Redesigning a Nanobody Against an RNA Polymerase Alpha C-Terminal Domain Protein, One Design at a Time

The surface covered by this binder is built mostly from helices, with a loop at either side. It mixes acidic, polar and greasy patches, so different parts of the binder face different chemistry. The target is an RNA polymerase alpha subunit C-terminal domain-containing protein from Candidatus Rokubacteria bacterium, and the binder is a nanobody, a single antibody domain that binds mainly through three loops, CDR1 to CDR3. Every verdict on binding below comes from a computed interface score, and the structures are modelled too; nothing was measured.

Target sequence: MTTGAPEEDEEAEVASSEAYLREALGKTLEELALPARAINALKGADMHVVADLVQKSETDLVDVKNLGEKSIDEIKAALATLGLSLGMRIDPNVLGALGRGIAGELR
Starting binder sequence: EVQLVESGGGLVQPGGSLRLSCAASGGRIRAFPVGWFRQAPGKEREFVAAILVYVDNIAYADSVKGRFTISADNSKNTAYLQMNSLKPEDTAVYYCAKIAPSGDGDWGQGTLVTVSS

In silico complex, binder last:
Amino acid sequence: MTTGAPEEDEEAEVASSEAYLREALGKTLEELALPARAINALKGADMHVVADLVQKSETDLVDVKNLGEKSIDEIKAALATLGLSLGMRIDPNVLGALGRGIAGELR
Amino acid sequence: EVQLVESGGGLVQPGGSLRLSCAASGGRIRAFPVGWFRQAPGKEREFVAAILVYVDNIAYADSVKGRFTISADNSKNTAYLQMNSLKPEDTAVYYCAKIAPSGDGDWGQGTLVTVSS
Repeated sequence: MTTGAPEEDEEAEVASSEAYLREALGKTLEELALPARAINALKGADMHVVADLVQKSETDLVDVKNLGEKSIDEIKAALATLGLSLGMRIDPNVLGALGRGIAGELR
Repeated sequence: EVQLVESGGGLVQPGGSLRLSCAASGGRIRAFPVGWFRQAPGKEREFVAAILVYVDNIAYADSVKGRFTISADNSKNTAYLQMNSLKPEDTAVYYCAKIAPSGDGDWGQGTLVTVSS
């Protein structure tokens, strides 16, 4: 029988990781180190927070008006420094916990 | 407070391979994203790779994609950076760190990788 059972540590690990994701995914696009023109193009495609962005594939971004290849590369780099990437599948519980309506409004 | 200690650096010829280790204590590597960063002499520290084990997300800097692989072994509470096809421009001190949403990290001593003929 192990002291400090791993199951209890796993719950704390999940909670910590989910808290990280909620904070990172809730960041506004302005909080990324992106040029204003890239931010404006993403907003024109109705993206406002990181959660909106990571759920798009690179090929989805190619179709965004006024968003060039250099800007897409900058987006990928900015996400990578947060441990994020394009095309992520995000647990609906984490998206719901963002609770400000932004992630759910894309319908 | 989490501590992350890097090891595995050394001298290697171009085209060679090394595996770096990032051993964690005071916290679990599943609880936060772990990132590898590097700093060459006279340059700013730059991002190399990150893993967020909880959602199996991995990201790389463009300069290392296809050559470097980040991984984690939860039973050993250790992250790894497998570096293949090494180039002289990969020469740097390599650091692993917990990634915070703010981007701040606690940096250790790092492990030196030298790629030279």

Residues are numbered sequentially along each chain. On the target, E13, S16, S17, E18, Y20, L21, E23 and A24 are helical, as are K76, A80, T81 and L82; K27, G83, S85 and M88 lie in loops. In the starting binder, CDR1 faced the acidic and polar stretch around E13 and S17, with R28 and R30 both forming salt bridges to E13. CDR2 reached across L21 to the G83–M88 loop, and CDR3 sat over Y20, L82, E23 and K27. Each design below edited the template, meaning the best design so far, and replaced it only if it scored better.

1. The first design carried Y54P. In the template, binder Y54 in CDR2 lay against target V14, S17, E18 and L21 and hydrogen-bonded to E18. The edit was strongly disfavored by the calculation, and the template stayed. P54 kept contact only with S17, and the backbone hydrogen bonds from R30 and A31 to S17 disappeared as well. Proline has neither the aromatic ring nor the hydroxyl of tyrosine, which probably accounts for much of the loss.

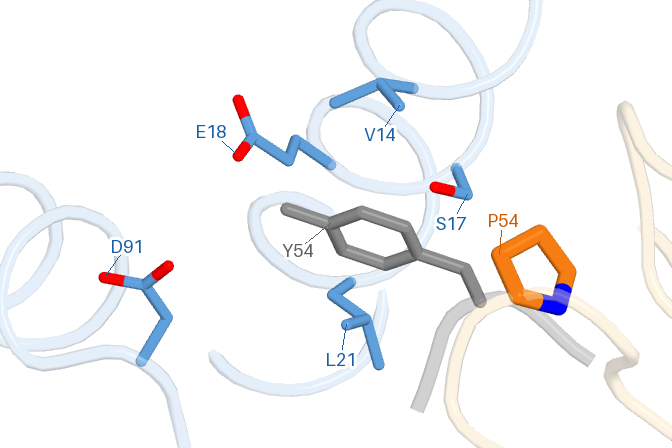
Close-up of Y54P near target V14, S17, E18 and L21, with the old side chain in gray, the new one in orange and the target's residues in blue. In every panel, a dashed line is a polar contact in that particular model; the discussion ignores those that don't recur across predictions.

2. The next design joined A31H/V55D. Binder A31, in CDR1, touched E13 and made backbone hydrogen bonds to S16 and S17; V55, in CDR2, only grazed L21 and M88. The pair was a far poorer predicted binder than the template, which was kept. The model did not settle on a reliable placement, so there are no new contacts to describe. A charged aspartate near nonpolar L21 and M88 is one plausible cost, but the two edits cannot be separated.

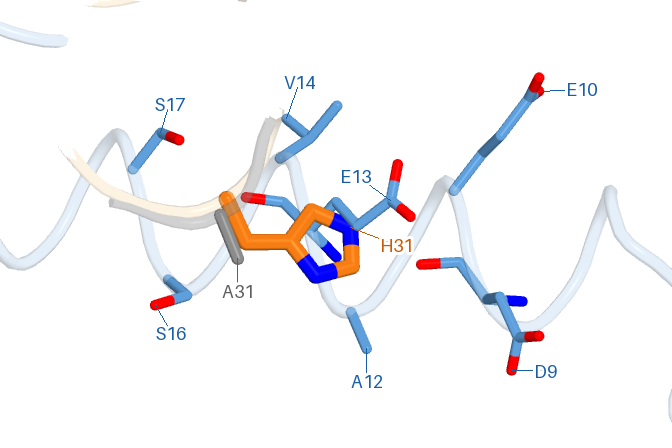
A31H laid onto the earlier design's pose, near target E13, S16 and S17.

3. L52D was tried alone. Binder L52, in CDR2, rested on target L21, one greasy side chain against another. The edit was predicted to weaken binding greatly, and the template was unchanged. No trustworthy interface was modelled for it. The likely reason is that aspartate puts a negative charge where leucine had offered a nonpolar surface.

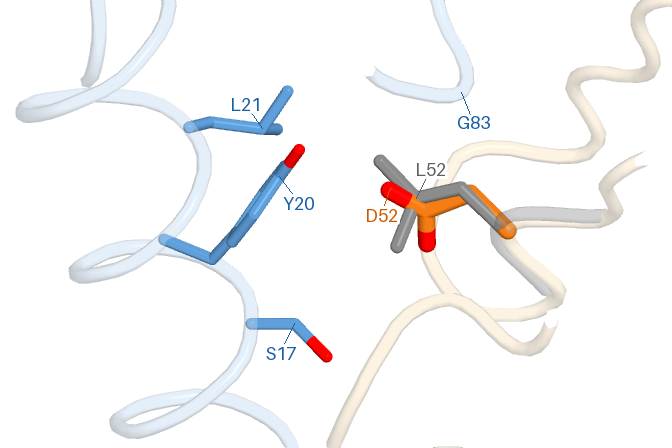
L52D laid onto the earlier design's pose, near target S17, Y20, L21 and G83.

4. A50L changed a small CDR2 residue. Binder A50 made only slight contact with target A80 and G83. By the score the edit was far inferior, and it was not carried forward. Again the calculation gave no dependable pose. Leucine is much bulkier than alanine, so crowding beside A80 and G83 is a reasonable inference, though the contacts cannot confirm it.

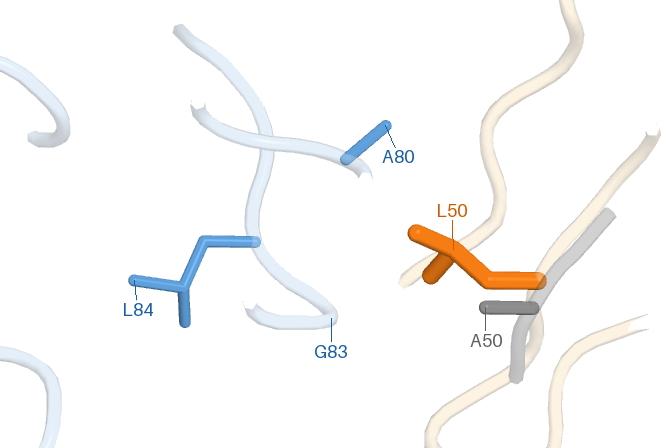
Close-up of A50L near target A80, G83 and L84.

5. This design combined R28Y/I99L. Binder R28, in CDR1, lay against E13 and formed a salt bridge with it, while I99, in CDR3, was in contact with Y20 and L82. The score hardly moved, so the template remained. Y28 still touched E13 but without the salt bridge, and L99 only brushed Y20, A80, T81, L82 and G83. A31 also lost its contact with E13 and its hydrogen bonds to S17. The contacts do not show what offset these losses.

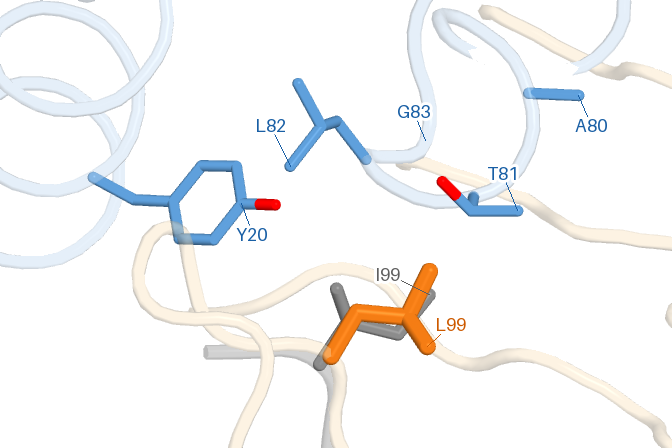
Close-up of I99L near target Y20, A80, T81, L82 and G83.

6. N57D/P101V came next. The side chain of binder N57, in CDR2, hydrogen-bonded to S85 and to the backbone of G83, and it also touched M88. P101, in CDR3, lay against Y20 and E23, with a backbone hydrogen bond to K27. The calculation strongly disfavored the pair, and neither edit was kept. The predicted complex was too uncertain to read. Replacing a neutral amide with a negative charge at position 57 may have cost those hydrogen bonds, but V101 could share the blame.

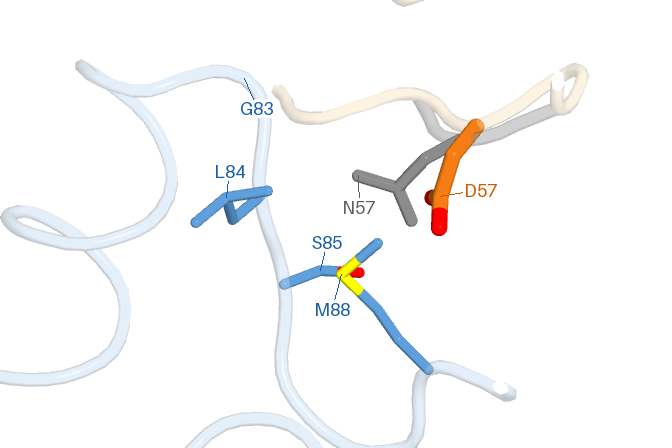
N57D laid onto the earlier design's pose, near target G83, L84, S85 and M88.

7. A31V/L52Y revisited two positions. Binder A31 touched E13 and bonded through its backbone to S16 and S17; L52 rested on L21. The outcome was level with the template, which therefore stayed. Y52 touched Y20 and L21 and hydrogen-bonded to the backbone of S17, and V55 gained contact with L21 and M88. Against that, V31 kept only one backbone bond, to S17, R30 lost its own, and Y54 lost E18. Gains from the larger, aromatic Y52 may simply have balanced the losses.

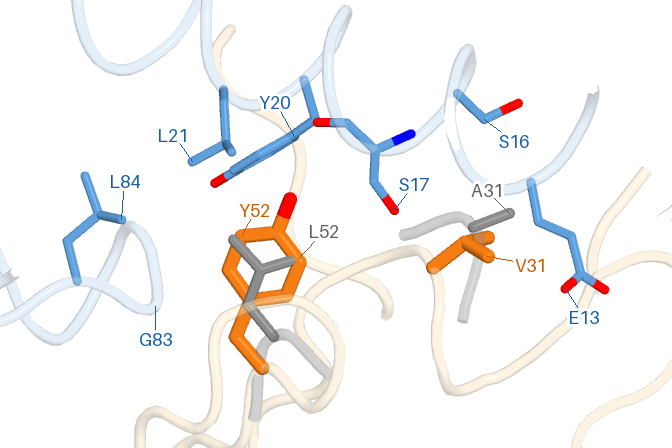
Close-up of A31V and L52Y near target E13, S16, S17, Y20, L21 and G83.

8. R28N/N57T altered both ends of the interface. Binder R28 held its salt bridge with E13, and N57 held its hydrogen bonds to S85 and the G83 backbone, along with contact to M88. This was a much poorer predicted binder, and the template was retained. No convincing pose emerged. N28 lacks the positive charge that suited E13, and T57 lacks the amide of asparagine; either change could have hurt, and the design does not say which mattered more.

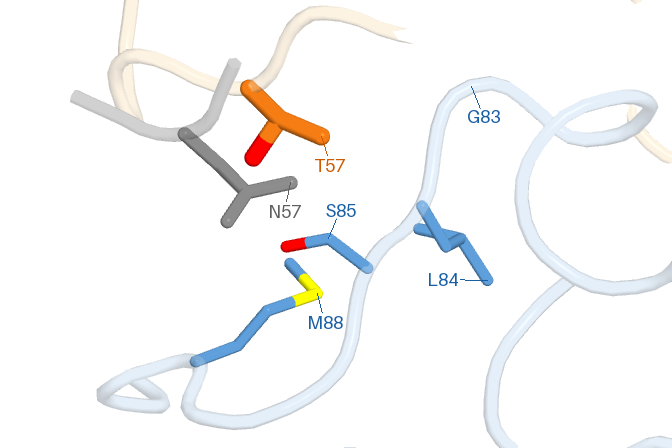
Close-up of N57T near target G83, L84, S85 and M88.

9. L52V made a modest change at a position already seen. Binder L52 still lay against target L21 in the template. The edit was inferior by the score, and the template stood. V52 touched G83 instead of L21, and the bond between the backbones of A31 and S17 was lost. Valine is shorter than leucine, which probably explains why it no longer reached L21.

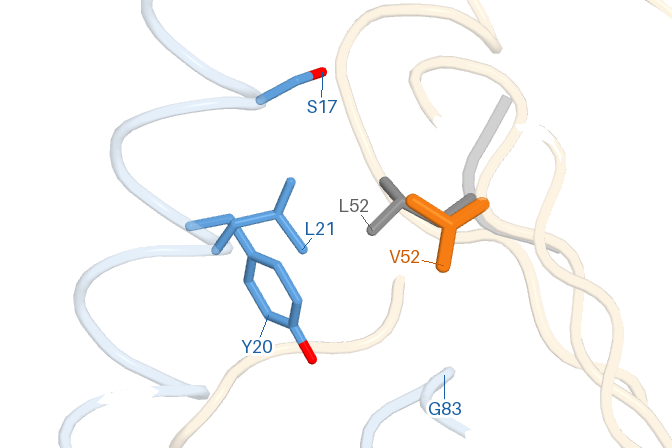
Close-up of L52V near target S17, Y20, L21 and G83.

10. L52I/P101A changed CDR2 and CDR3 together. Binder L52 rested on L21; P101 lay against Y20 and E23 and made its backbone hydrogen bond to K27. The pair was predicted to strengthen binding, and both edits were carried into the template. I52 moved to G83, as V52 had, and A31 lost its hydrogen bonds to S17. A101 kept the K27 bond and touched A24 as well as Y20 and E23. The small, nonpolar alanine may have suited that patch, but the gain belongs to the pair.

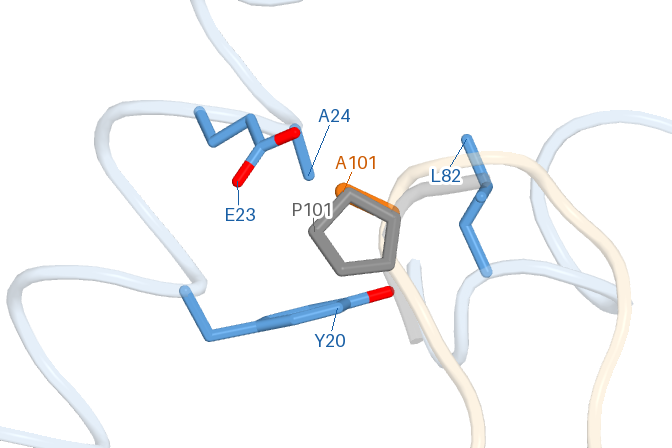
Close-up of P101A near target Y20, E23, A24 and L82.

11. I99L/S102N was built on the new template. Binder I99 was in contact with Y20 and L82, and S102, also in CDR3, only skimmed K27. The calculation disfavored the pair, and the template did not change. L99 kept L82 but no longer rested on Y20, while N102 skimmed K27 just as serine had. The reduced contact with the aromatic Y20 may have contributed, although the result cannot be assigned to one edit.

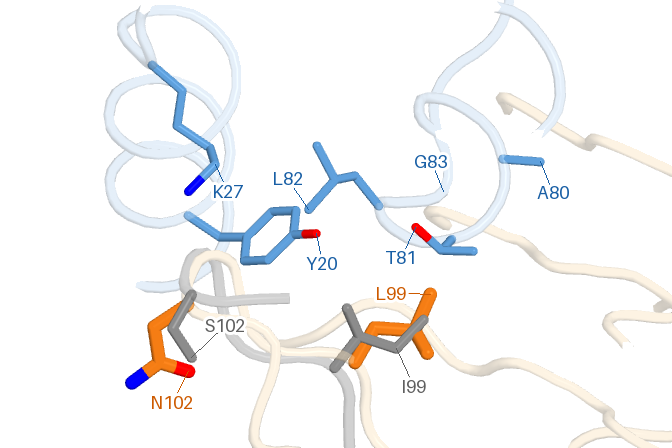
Close-up of I99L and S102N near target Y20, K27, A80, T81, L82 and G83.

12. R30Y/I99L paired a CDR1 edit with a CDR3 one. In this template, binder R30 lay against E13 and made a backbone hydrogen bond to S17, while I99 touched Y20 and L82. The design was superior by the score and became the template. Y30 kept both of R30's contacts, although L99 now only grazed Y20, T81, L82 and G83. A31 regained its hydrogen bonds to S17, and Y54 touched L21. Those recovered contacts probably helped, but they followed two edits made at once.

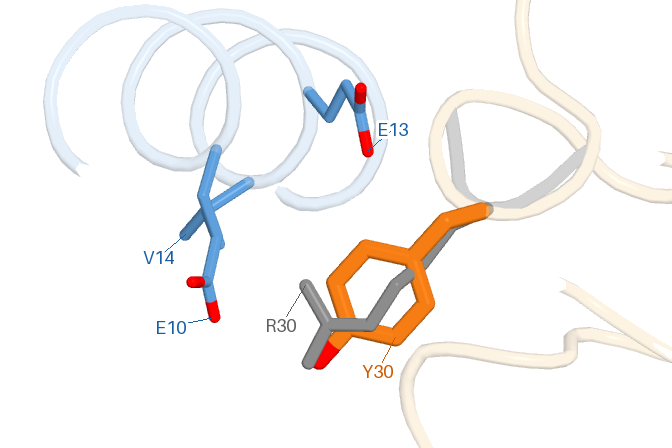
Close-up of R30Y near target E10, E13 and V14.

13. Y30N tested the newly changed position alone. Binder Y30 lay against E13 and bonded through its backbone to S17. The edit was predicted to weaken binding severely, so Y30 stayed. N30 made only faint contact with E13 and S17, and a new contact between V55 and L21 did not make up for it. Asparagine is smaller than tyrosine and has no aromatic ring, a likely reason for the lost contact.

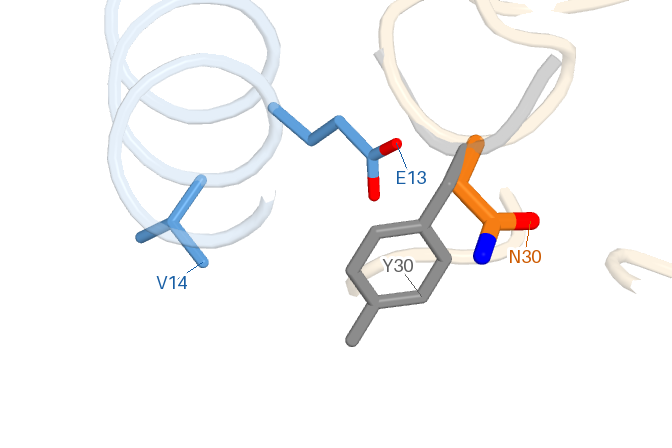
Close-up of Y30N near target E13 and V14.

14. G105N fell in CDR3 at a residue with no lasting contact to the target. It was nonetheless favored by the calculation, and N105 joined the template. N105 did not touch the target either; the one recorded change was that L99 now rested firmly on L82. An indirect effect through CDR3 is possible, but the contacts do not really explain the gain.

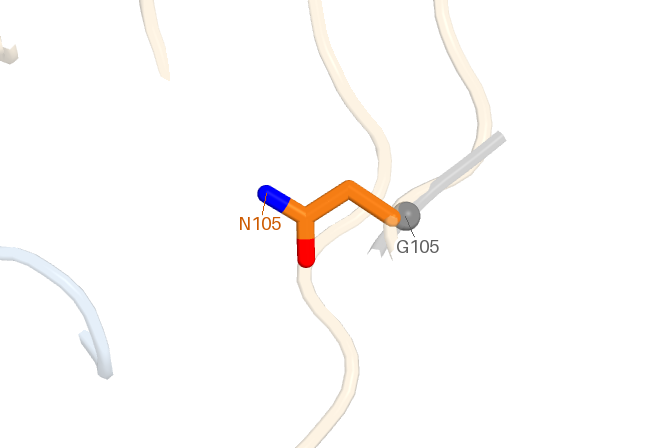
Close-up of G105N, with no target residue close enough to be drawn.

15. A31K/P33W placed two larger residues in CDR1. Binder A31 touched E13 and made backbone hydrogen bonds to S16 and S17, and P33 lay against Y20. The pair was far inferior by the score, and the template was left alone. The model could not place this design with any assurance. Both new side chains are much bulkier than the old ones, so crowding is a fair guess, with no way to divide it between them.

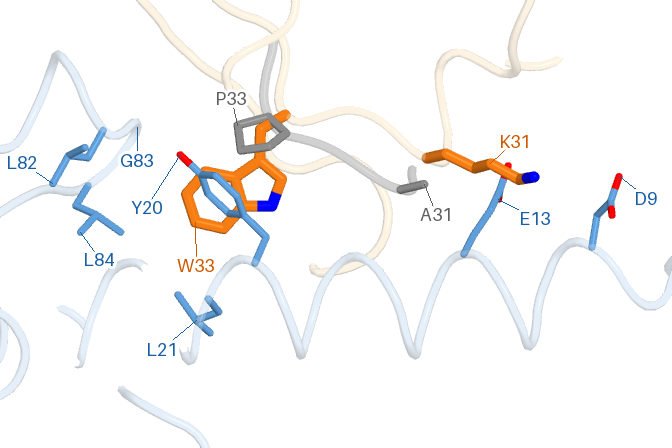
Close-up of A31K and P33W near target E13, Y20, L21, L82 and G83.

16. R28P/A59V again paired CDR1 with CDR2. Binder R28 held its salt bridge with E13, and A59 lay against A80. This was a poorer predicted binder, and neither edit was adopted. P28 had no lasting contact, while V59 kept A80 and added G83. A31 lost hydrogen bonds to S16 and S17, and binder K65 no longer sat near the like-charged target K76. Uncharged proline cannot replace arginine's attraction to E13, which may be the main cost, though the edits came together.

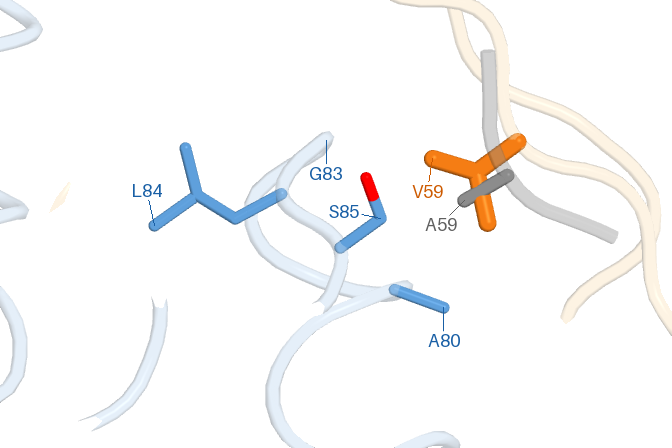
Close-up of A59V near target A80, G83, L84 and S85.

17. A100F enlarged a CDR3 side chain. Binder A100 only grazed target Y20 and L82. The score was essentially unchanged, and the template kept its alanine. F100 grazed the same two residues, and A31 lost its backbone hydrogen bond to S16. The added aromatic ring apparently found no firmer partner.

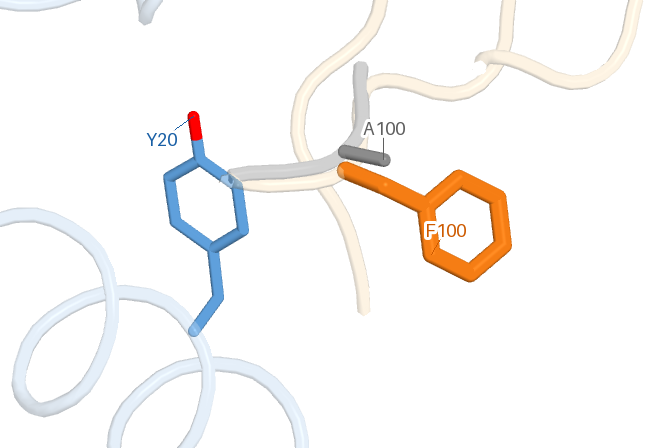
Close-up of A100F near target Y20.

The best design overall was therefore the template set by design 14, carrying R30Y, L52I, I99L, P101A and G105N. It was strongly favored by the calculation over the starting binder, and its modelled interface was a confident one.

Final binder sequence: EVQLVESGGGLVQPGGSLRLSCAASGGRIYAFPVGWFRQAPGKEREFVAAIIVYVDNIAYADSVKGRFTISADNSKNTAYLQMNSLKPEDTAVYYCAKLAASGDNDWGQGTLVTVSS

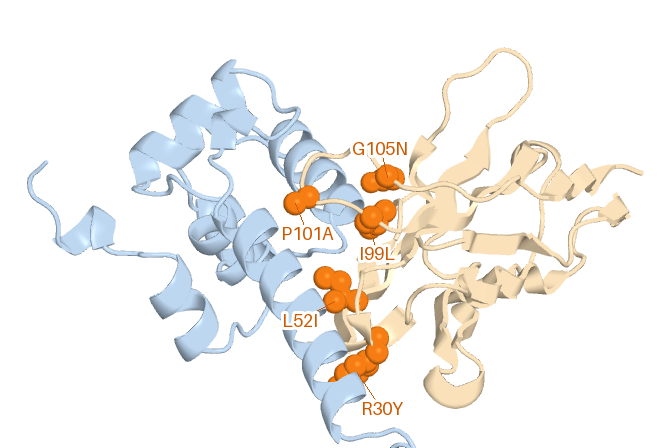
The whole final complex, with the target in pale blue, the binder in pale orange and the side chains that differ from the start shown as orange spheres.

What this target wants from a binder, as far as the predictions go, differs from patch to patch. Around the acidic E13, they favor a positive charge at position 28 and an aromatic side chain at 30. R28 kept its salt bridge to the end; tyrosine there was tolerated in one pair, while asparagine and proline appeared only in disfavored pairs. At 30, tyrosine arrived in a favored pair, and its replacement by asparagine, tested alone, was strongly disfavored. Between them and CDR2, A31 matters mainly through its backbone hydrogen bonds to S16 and S17. Valine there was tolerated alongside L52Y, whereas histidine and lysine came only in pairs that fared badly.

Over the helix bearing S17, E18 and L21, the predictions favor keeping Y54, which offers both an aromatic ring and a hydrogen bond to E18. Nearby, position 52 favors an uncharged side chain of some size. Aspartate was strongly disfavored and valine plainly so, while isoleucine and tyrosine were seen only in pairs, one favored and one neutral. Position 50 appears to need a small residue.

At the G83–M88 loop, N57 is best left as asparagine, since its side chain bonds to S85 and the G83 backbone; both replacements came in strongly disfavored pairs. Over Y20, L82, E23 and A24, CDR3 favors modest nonpolar residues. Alanine at 101 kept the backbone bond to K27 and belonged to a favored pair. Leucine at 99 gave mixed results depending on its partner, so it is no general rule, and a larger ring at 100 brought nothing. The benefit of N105 rests on a single test without a clear contact to explain it.

What the predictions advise against is negative charge at position 52, the loss of Y54's ring and hydroxyl, and extra bulk at position 50. Two pairs of like charges, binder D62 near target D73 and binder K65 near target K76, remained in the final model. No edit was made at either binder residue, so whether changing them would help is an open question.